Designing a minibinder for a Streptomyces ABM domain-containing protein

The target, an ABM domain-containing protein from Streptomyces, has this sequence: MTSGFALVARFELRDEAGADAFDALVEQMLADVKVHEPGALAYIVHTVPDEPLTRIFYELYEDQAAFDRHQEQPHAQYFLTESEQHTCSLHVTFLRPDAGKTRW

The starting minibinder has this sequence: ESLKELLKKGMSVEANKVPVSADEIFKIYIVPVGKDGTKAVIYYELNGEPNMELWDIEVKDNSIIATSPDGSLKLEITIEEKDGKLIVKKAKRL

Computed backbone of the complex, before any changes:
């Protein structure tokens, strides 16, 4: 059954100092996701080769309700608020899980 | 307490459970993110497809004027406070 809910979030960052600050905020937010959000089945932040100001988040939730709960968390809202100063753009592509292998 | 002050306190705006529409745009959800009140992360559905982007905003008395990054979408979003939450009352595509 296709109950999973996934997305890719692409952040473009302003400069390398801002990217370092952004990464520190990510580390703080991920610690809270791990503790408070069992419905977040994967939450993986990527750097992109040859694109030092790009970060790509892959997020997989057990369902849309789990994604909605993440959006309501203080740690998620704090992350978006504090990281905005370092962000040129954010674009989210929503995904419908279809097929794959979940063990990395 | 004014809409601007509530948004600066970090109060997110949720769409009603009944779809709020501006033409073919539905389910608008707003997270204000700029400390100067000029930016928000906007979740919305367009033609049945979810979108989530960082938009420019201008906060008015009880509304937000939100402009997409490429300028192609501009919305006037009327906000009300209900049961201690901010919700979208209606939206109009400008």
């Amino acid at each position: 059954m296709t109950s999973g809910f996934a997305l890719v979030a692409r952040f473009e960052l302003r400069d390398e100092a801002g990217a370092d600050a952004f990464d520190a905020l990510v580390e703080q937010m991920l610690a809270d996701v791990k503790v408070h959000e069992p419905g977040a089945l994967a939450y993986i932040v990527h750097t992109v080769p040859d694109e030092p100001l790009t970060r790509i988040f892959y997020e997989l939730y057990e369902d849309q309700a789990a994604f909605d709960r993440h959006q309501e968390q203080p740690h998620a809202q704090y992350f978006l608020t504090e990281s905005e100063q370092h962000t040129c753009s954010l674009h989210v592509t929503f995904l419908r899980p279809d097929a794959g292998k979940t063990r990395w | 307490e004014s809409l601007k002050e509530l948004l600066k306190k970090g109060m997110s705006v949720e769409a009603n459970k009944v779809p709020v529409s501006a033409d073919e745009i539905f389910k608008i959800y707003i997270v204000p993110v700029g400390k100067d009140g000029t930016k928000a992360v906007i979740y919305y559905e367009l033609n049945g497809e979810p979108n989530m982007e960082l938009w420019d905003i201008e906060v008015k008395d009880n509304s937000i004027i939100a402009t997409s990054p490429d300028g192609s979408l501009k919305l006037e979003i009327t906000i009300e406070e209900k049961d201690g939450k901010l919700i979208v009352k209606k939206a109009k595509r400008l």

Nothing here is measured in the laboratory: every structure and every effect on binding is a computed prediction.

Candidate 1. We begin with Val33Thr + Val41Leu, and predicted affinity decreases relative to the starting design, our first template. One substitution adds a hydroxyl to the binder's first strand, and the other lengthens a hydrophobic side chain on its second. Neither design settles into a reliable position on the target, so we have no contacts to explain the loss and cannot divide it between the substitutions. We keep the template.

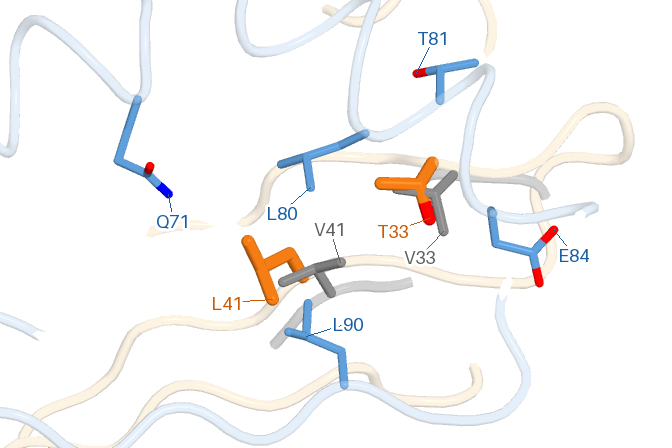
Val33Thr + Val41Leu with target Gln71, Leu80, Thr81, Glu84 and Leu90, showing old side chains in gray, new ones in orange and target residues in blue. Here and below, any dashes link polar atoms that lie close in one sampled model; the description keeps to bonds found in a majority of the models.

Candidate 2. Pro50Met, on the binder's third strand, decreases predicted affinity. Methionine replaces a rigid ring with a flexible chain and frees the backbone to adopt more shapes. That freedom may carry a cost, but the placement on the target is uncertain with either residue, so this is only a guess. Proline stays.

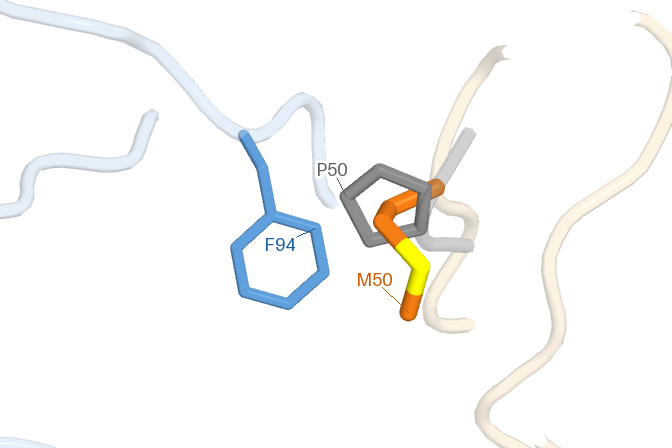
Pro50Met with target Phe94.

Candidate 3. With Glu53Ile, further along the same strand, predicted affinity decreases. An acid gives way to a branched hydrocarbon of the kind that usually sits well in strands, yet the binder still finds no dependable way to dock. Without contacts the cause remains open, and the template is unchanged.

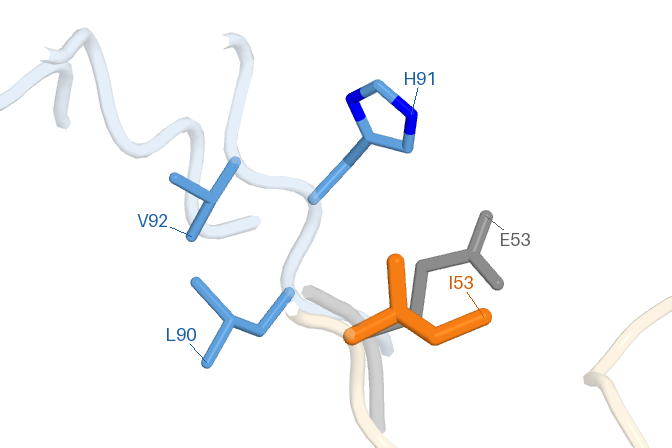
Glu53Ile with target Leu90, His91 and Val92.

Candidate 4. Next comes Leu54Thr, also on the third strand, and predicted affinity increases. We now have a pose we can read, in which the binder's Thr54 brushes Leu90 on a strand of the target. Threonine favors extended backbones and offers a hydroxyl, which may help this design find a position, though such a faint contact hardly explains the gain. This candidate becomes the template.

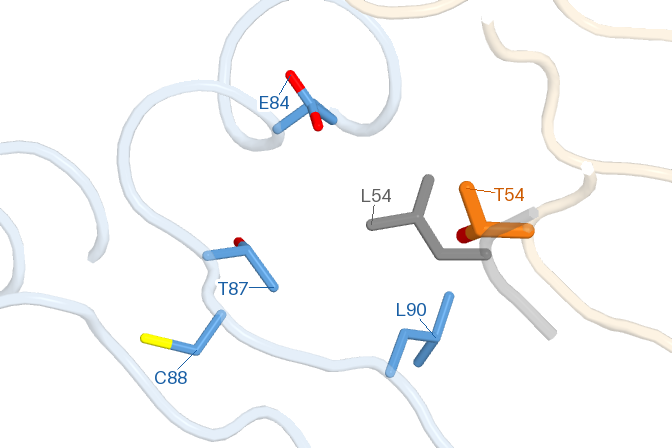
Leu54Thr with target Glu84, Thr87, Cys88 and Leu90.

Candidate 5. For Lys39Arg, on the binder's second strand, we see a decrease in predicted affinity. In the template, Lys39 only grazes Glu84 on a target helix. Arginine preserves the positive charge and ought to suit a nearby acid, but with it the whole pose becomes uncertain. The contacts do not tell us why, and we keep lysine.

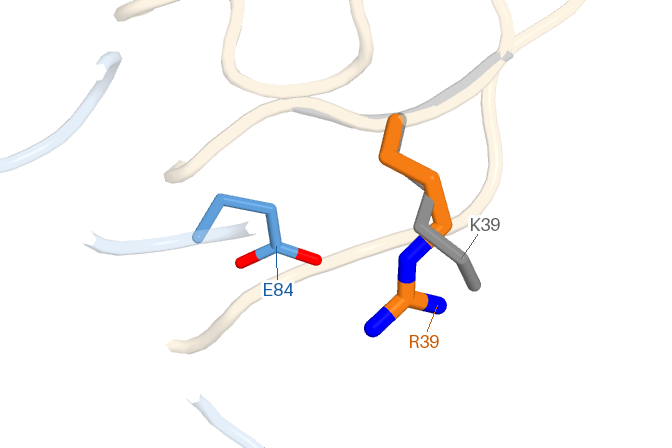
Lys39Arg with target Glu84.

Candidate 6. Pro32Met increases predicted affinity. In the template, this position on the binder's first strand makes a backbone hydrogen bond to target Thr81. Methionine instead lays its long side chain against target Glu84, and the pose shifts. The binder's Ser12 loses its hydrogen bond to target Gln77, while its Lys27 and Tyr29 give up a salt bridge and a packing contact, respectively, with target Asp68. In exchange, binder Val41 rests against target Leu90, binder Glu53 hydrogen-bonds to target His91, and the backbone of binder Met52 pairs with that of target Val92. That pairing is how strands join into a sheet, and the new arrangement plausibly matters as much as the methionine's own contact. We carry Met32 forward.

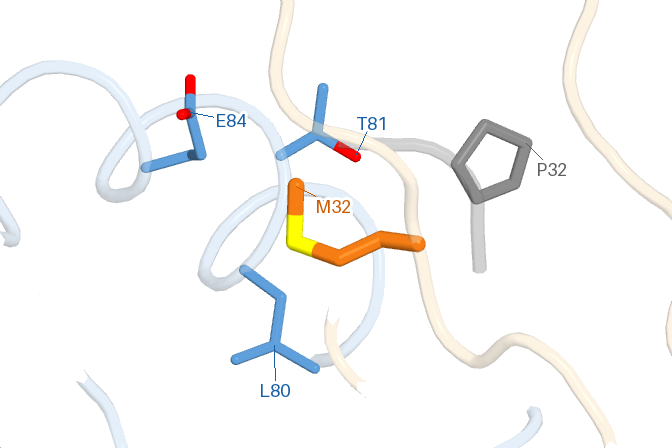
Pro32Met with target Leu80, Thr81 and Glu84.

Candidate 7. Glu53Tyr leaves predicted affinity about the same. The binder's glutamate hydrogen-bonds to target His91, whereas tyrosine leans its ring against that histidine. Elsewhere, binder Tyr29 gains a hydrogen bond to target Gln71, and binder Tyr43 hydrogen-bonds to target Gln64 and meets target Phe67. His91 seems to accept either a polar or an aromatic neighbor, and the additional contacts bring no net benefit. The template keeps Glu53.

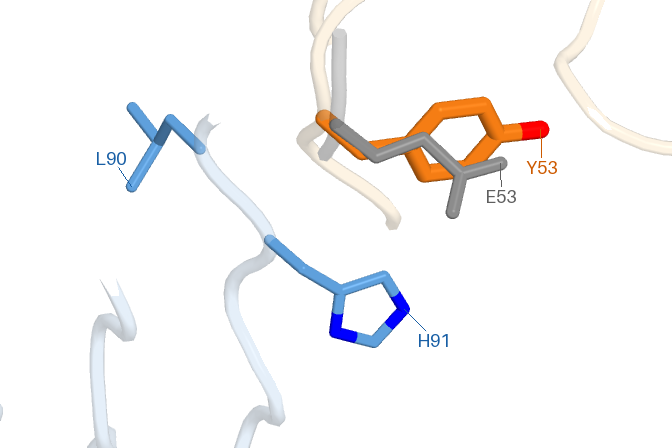
Glu53Tyr with target Leu90 and His91.

Candidate 8. When we make Lys39Arg + Glu53Asp, predicted affinity increases. In the current pose, binder Lys39 hydrogen-bonds to the backbone of target Cys88 but lies close to the like charge of target Arg14. Arginine keeps that bond and also nestles against Cys88, and the close approach to Arg14 is no longer seen. The shorter Asp53 loses the hydrogen bond to target His91 and only skims that residue and Leu90. A better fit at position 39 is a tempting explanation, but neither substitution is tested alone on this template, and the same arginine was unfavorable before the pose shifted. Both enter the template together.

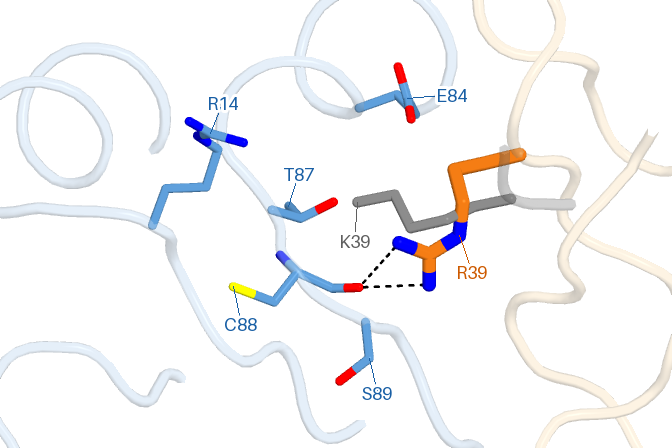
Lys39Arg with target Arg14, Glu84, Thr87, Cys88 and Ser89.

Candidate 9. Met52Ser + Thr54Val decreases predicted affinity sharply. Both positions lie where the binder's third strand pairs with the target. Met52 covers target Gln71, Val92 and Phe94 and bonds backbone to backbone with Val92. Thr54 pairs with target Leu90 in the same way, and its side chain also hydrogen-bonds to the Leu90 backbone. Serine removes most of the methionine's nonpolar bulk, valine removes the threonine's hydroxyl, and the binder no longer has a trustworthy pose. We can infer that this stretch anchors the interface, but we cannot apportion the damage. Both substitutions are rejected.

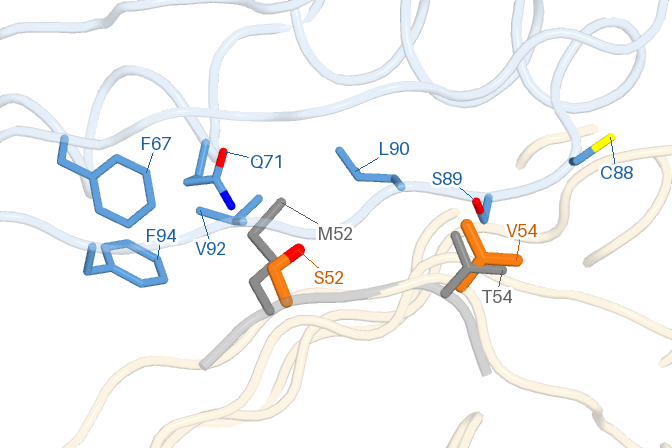
Met52Ser + Thr54Val, laid onto the template's pose, with target Phe67, Gln71, Cys88, Ser89, Leu90, Val92 and Phe94.

Candidate 10. Met32Leu + Asp53Gly brings a decrease in predicted affinity. The template's Met32 spans Leu80, Thr81 and Glu84 along the target helix, while the shorter, branched leucine sits against Gln77 and Leu80. Gly53 has no side chain and retains only a faint touch on target Leu90, losing His91. Binder Ile30 newly meets target Gln71, and binder Tyr43 hydrogen-bonds to target Gln64 and Asp68, but these gains do not compensate. The altered helix contact could be responsible, as could a glycine loosening the paired strand. The template stands.

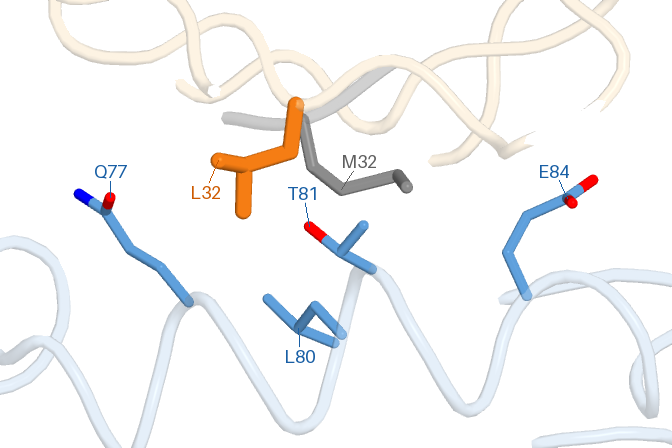
Met32Leu with target Gln77, Leu80, Thr81 and Glu84.

Candidate 11. After Glu49Thr, predicted affinity is essentially unchanged. Glu49, on the binder's third strand, forms a salt bridge with Arg96 in a target loop, and threonine makes no lasting contact with the target. The bridge therefore appears dispensable, perhaps because water competes well for charges at the edge of an interface. With nothing gained, we retain Glu49.

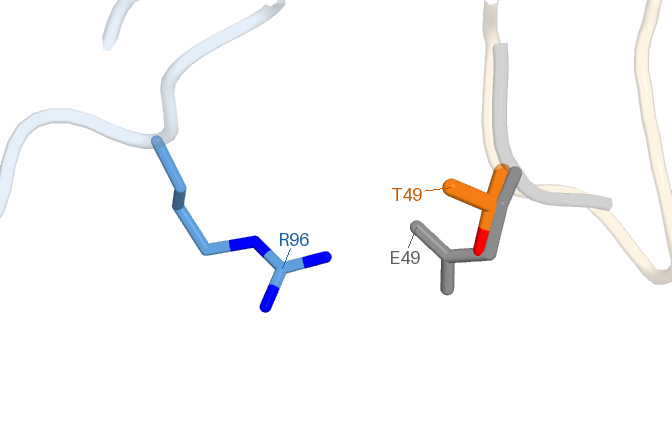
Glu49Thr with target Arg96.

Candidate 12. Arg39Asp produces a large decrease in predicted affinity. The binder's arginine lies against target Cys88 and hydrogen-bonds to its backbone. Aspartate loses both interactions and places a negative charge near target Glu84, which also loses its contact with binder Met32. Met32 now meets target Gln77, binder Ile30 meets target Gln71, and binder Tyr43 hydrogen-bonds to target Gln64. Repulsion and the loss of a long hydrogen-bond donor probably combine to pull this part of the binder out of place. Arginine stays.

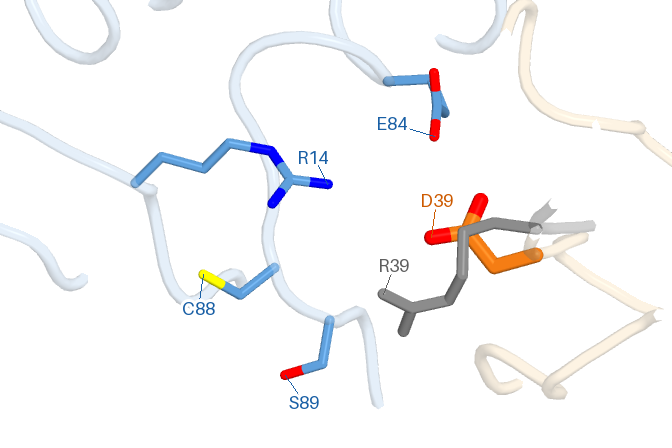
Arg39Asp with target Arg14, Glu84, Cys88 and Ser89.

Candidate 13. On substituting Asn51Trp, we find that predicted affinity decreases. Asn51, on the binder's third strand, makes only glancing contact with target Phe94, and the much larger tryptophan does no more. The added aromatic surface apparently finds nothing to bury itself against, although the contacts do not explain why that should be a loss. We keep asparagine.

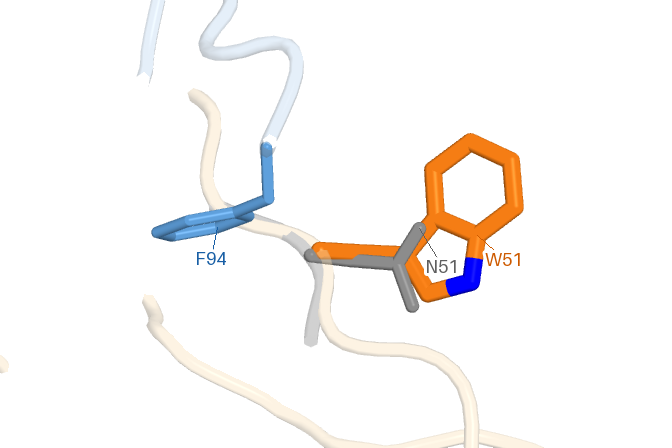
Asn51Trp with target Phe94.

Candidate 14. The pair Met32Leu + Glu49Arg decreases predicted affinity. Binder Leu32 again sits against target Gln77 and Leu80, giving up Thr81 and Glu84. Binder Arg49 cannot form the salt bridge to target Arg96 and finds no stable partner. New contacts from binder Ser12, Ile30 and Tyr43 to target Gln77, Gln71 and Gln64, respectively, do not make up the difference. Since threonine at position 49 is tolerated and both Leu32 candidates lose ground, suspicion falls on leucine. It is never tested alone, however, and a positive charge at 49 could carry its own cost. Neither substitution is kept.

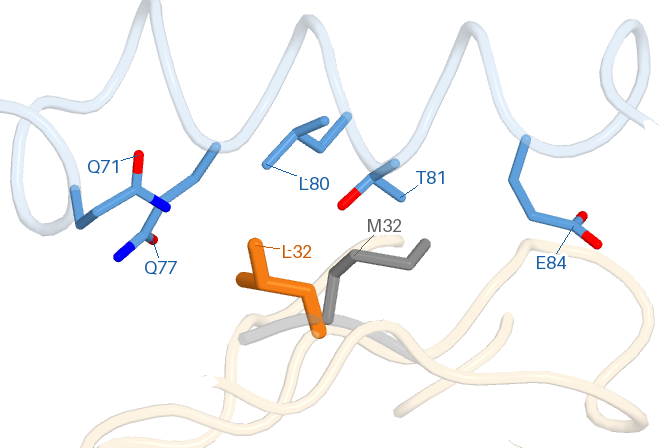
Met32Leu with target Gln71, Gln77, Leu80, Thr81 and Glu84.

Candidate 15. With Lys35Gln, in the loop between the binder's first and second strands, predicted affinity decreases. Lysine forms a salt bridge with Glu82 on the target helix, whereas neutral glutamine merely brushes target Glu84. Unlike the bridge at position 49, this one seems to contribute, perhaps because it holds the loop against an acidic stretch of helix. The template keeps Lys35.

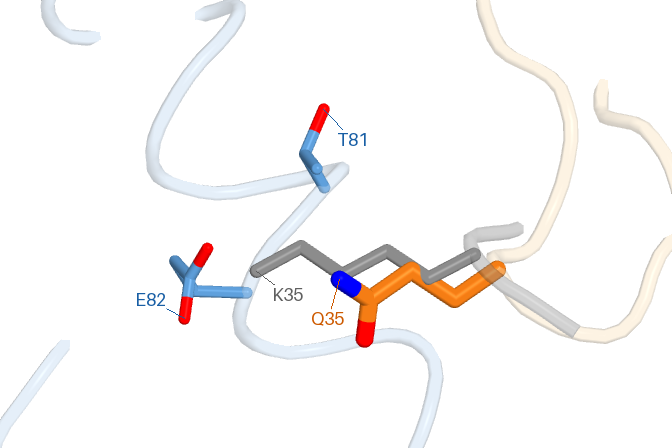
Lys35Gln with target Thr81 and Glu82.

Candidate 16. Thr54Leu restores the starting residue, and predicted affinity increases. The backbone pairing with target Leu90 survives. Threonine's side-chain hydrogen bond to the Leu90 backbone is replaced by hydrophobic contact between the leucines, and binder Val31 gains a backbone hydrogen bond to target Gln77. Why does this reverse the result of candidate 4? Threonine was favored when the binder had no settled position. With the strands now paired, leucine probably has a nonpolar neighbor it can make use of. This candidate becomes the template.

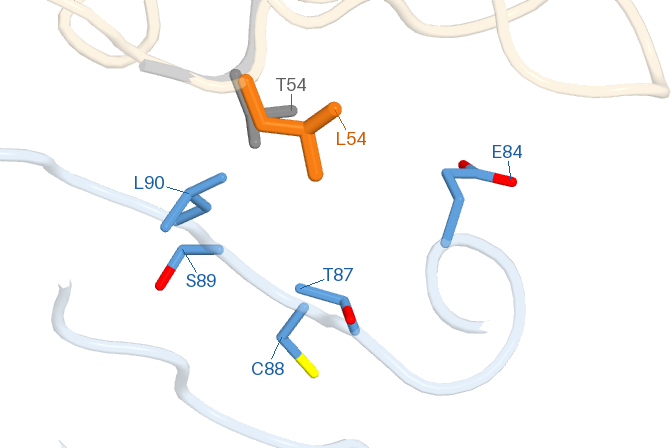
Thr54Leu with target Glu84, Thr87, Cys88, Ser89 and Leu90.

Candidate 17. Asn51Thr makes no appreciable difference to predicted affinity. The binder's asparagine grazes target Phe94, and threonine touches target His91, Val92 and Phe94 just as lightly, while binder Leu54 loses its snug contact with target Leu90. Position 51 seems to tolerate a small polar residue without contributing much itself. We leave the template as it is.

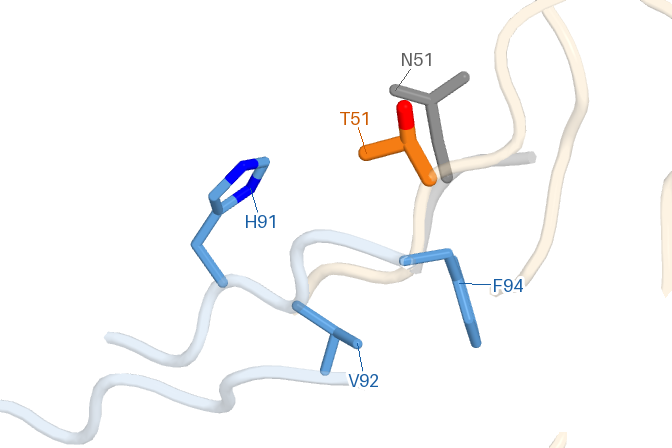
Asn51Thr with target His91, Val92 and Phe94.

The best design overall is candidate 16, which differs from the start by Pro32Met + Lys39Arg + Glu53Asp. Its predicted affinity is far higher, and its interface is modelled with confidence. Here is its sequence: ESLKELLKKGMSVEANKVPVSADEIFKIYIVMVGKDGTRAVIYYELNGEPNMDLWDIEVKDNSIIATSPDGSLKLEITIEEKDGKLIVKKAKRL

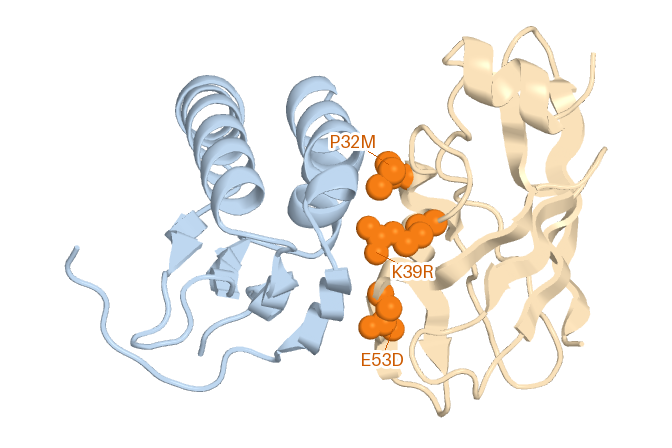
The final complex, with the target in pale blue, the binder in pale orange and the side chains that differ from the start as orange spheres.

So what does this target want from a binder? The predictions favor a strand that pairs with the target's own, through the backbones of binder Met52 and Leu54 to target Val92 and Leu90. They favor nonpolar side chains around that pairing: binder Met52, Tyr43 and Pro50 against target Phe94, with Met52 also covering Val92, and binder Val41 and Leu54 against target Leu90. Binder Asp53 hydrogen-bonds to target His91 in the final model, though this position seems to allow more than one chemistry.

Along the target helix, the predictions favor a long, flexible methionine at binder position 32, reaching Leu80, Thr81 and Glu84, with positive charges nearby. Binder Lys35 pairs with target Glu82. In the final model, binder Arg39 forms a salt bridge with target Glu84 and hydrogen-bonds to the backbones of Glu84, Thr87 and Cys88. Some like charges remain close, with Arg39 again near target Arg14 and binder Asp36 near target Glu84.

The predictions argue most strongly against an acid at binder position 39 and against replacing 52 and 54 together with serine and valine. They also disfavor neutralizing Lys35, placing tryptophan at 51, and both combinations containing Leu32, while threonine at 49 or 51 changes little. These preferences belong to this pose: as positions 39 and 54 show, a residue that is unfavorable in one template can be part of a better design in another.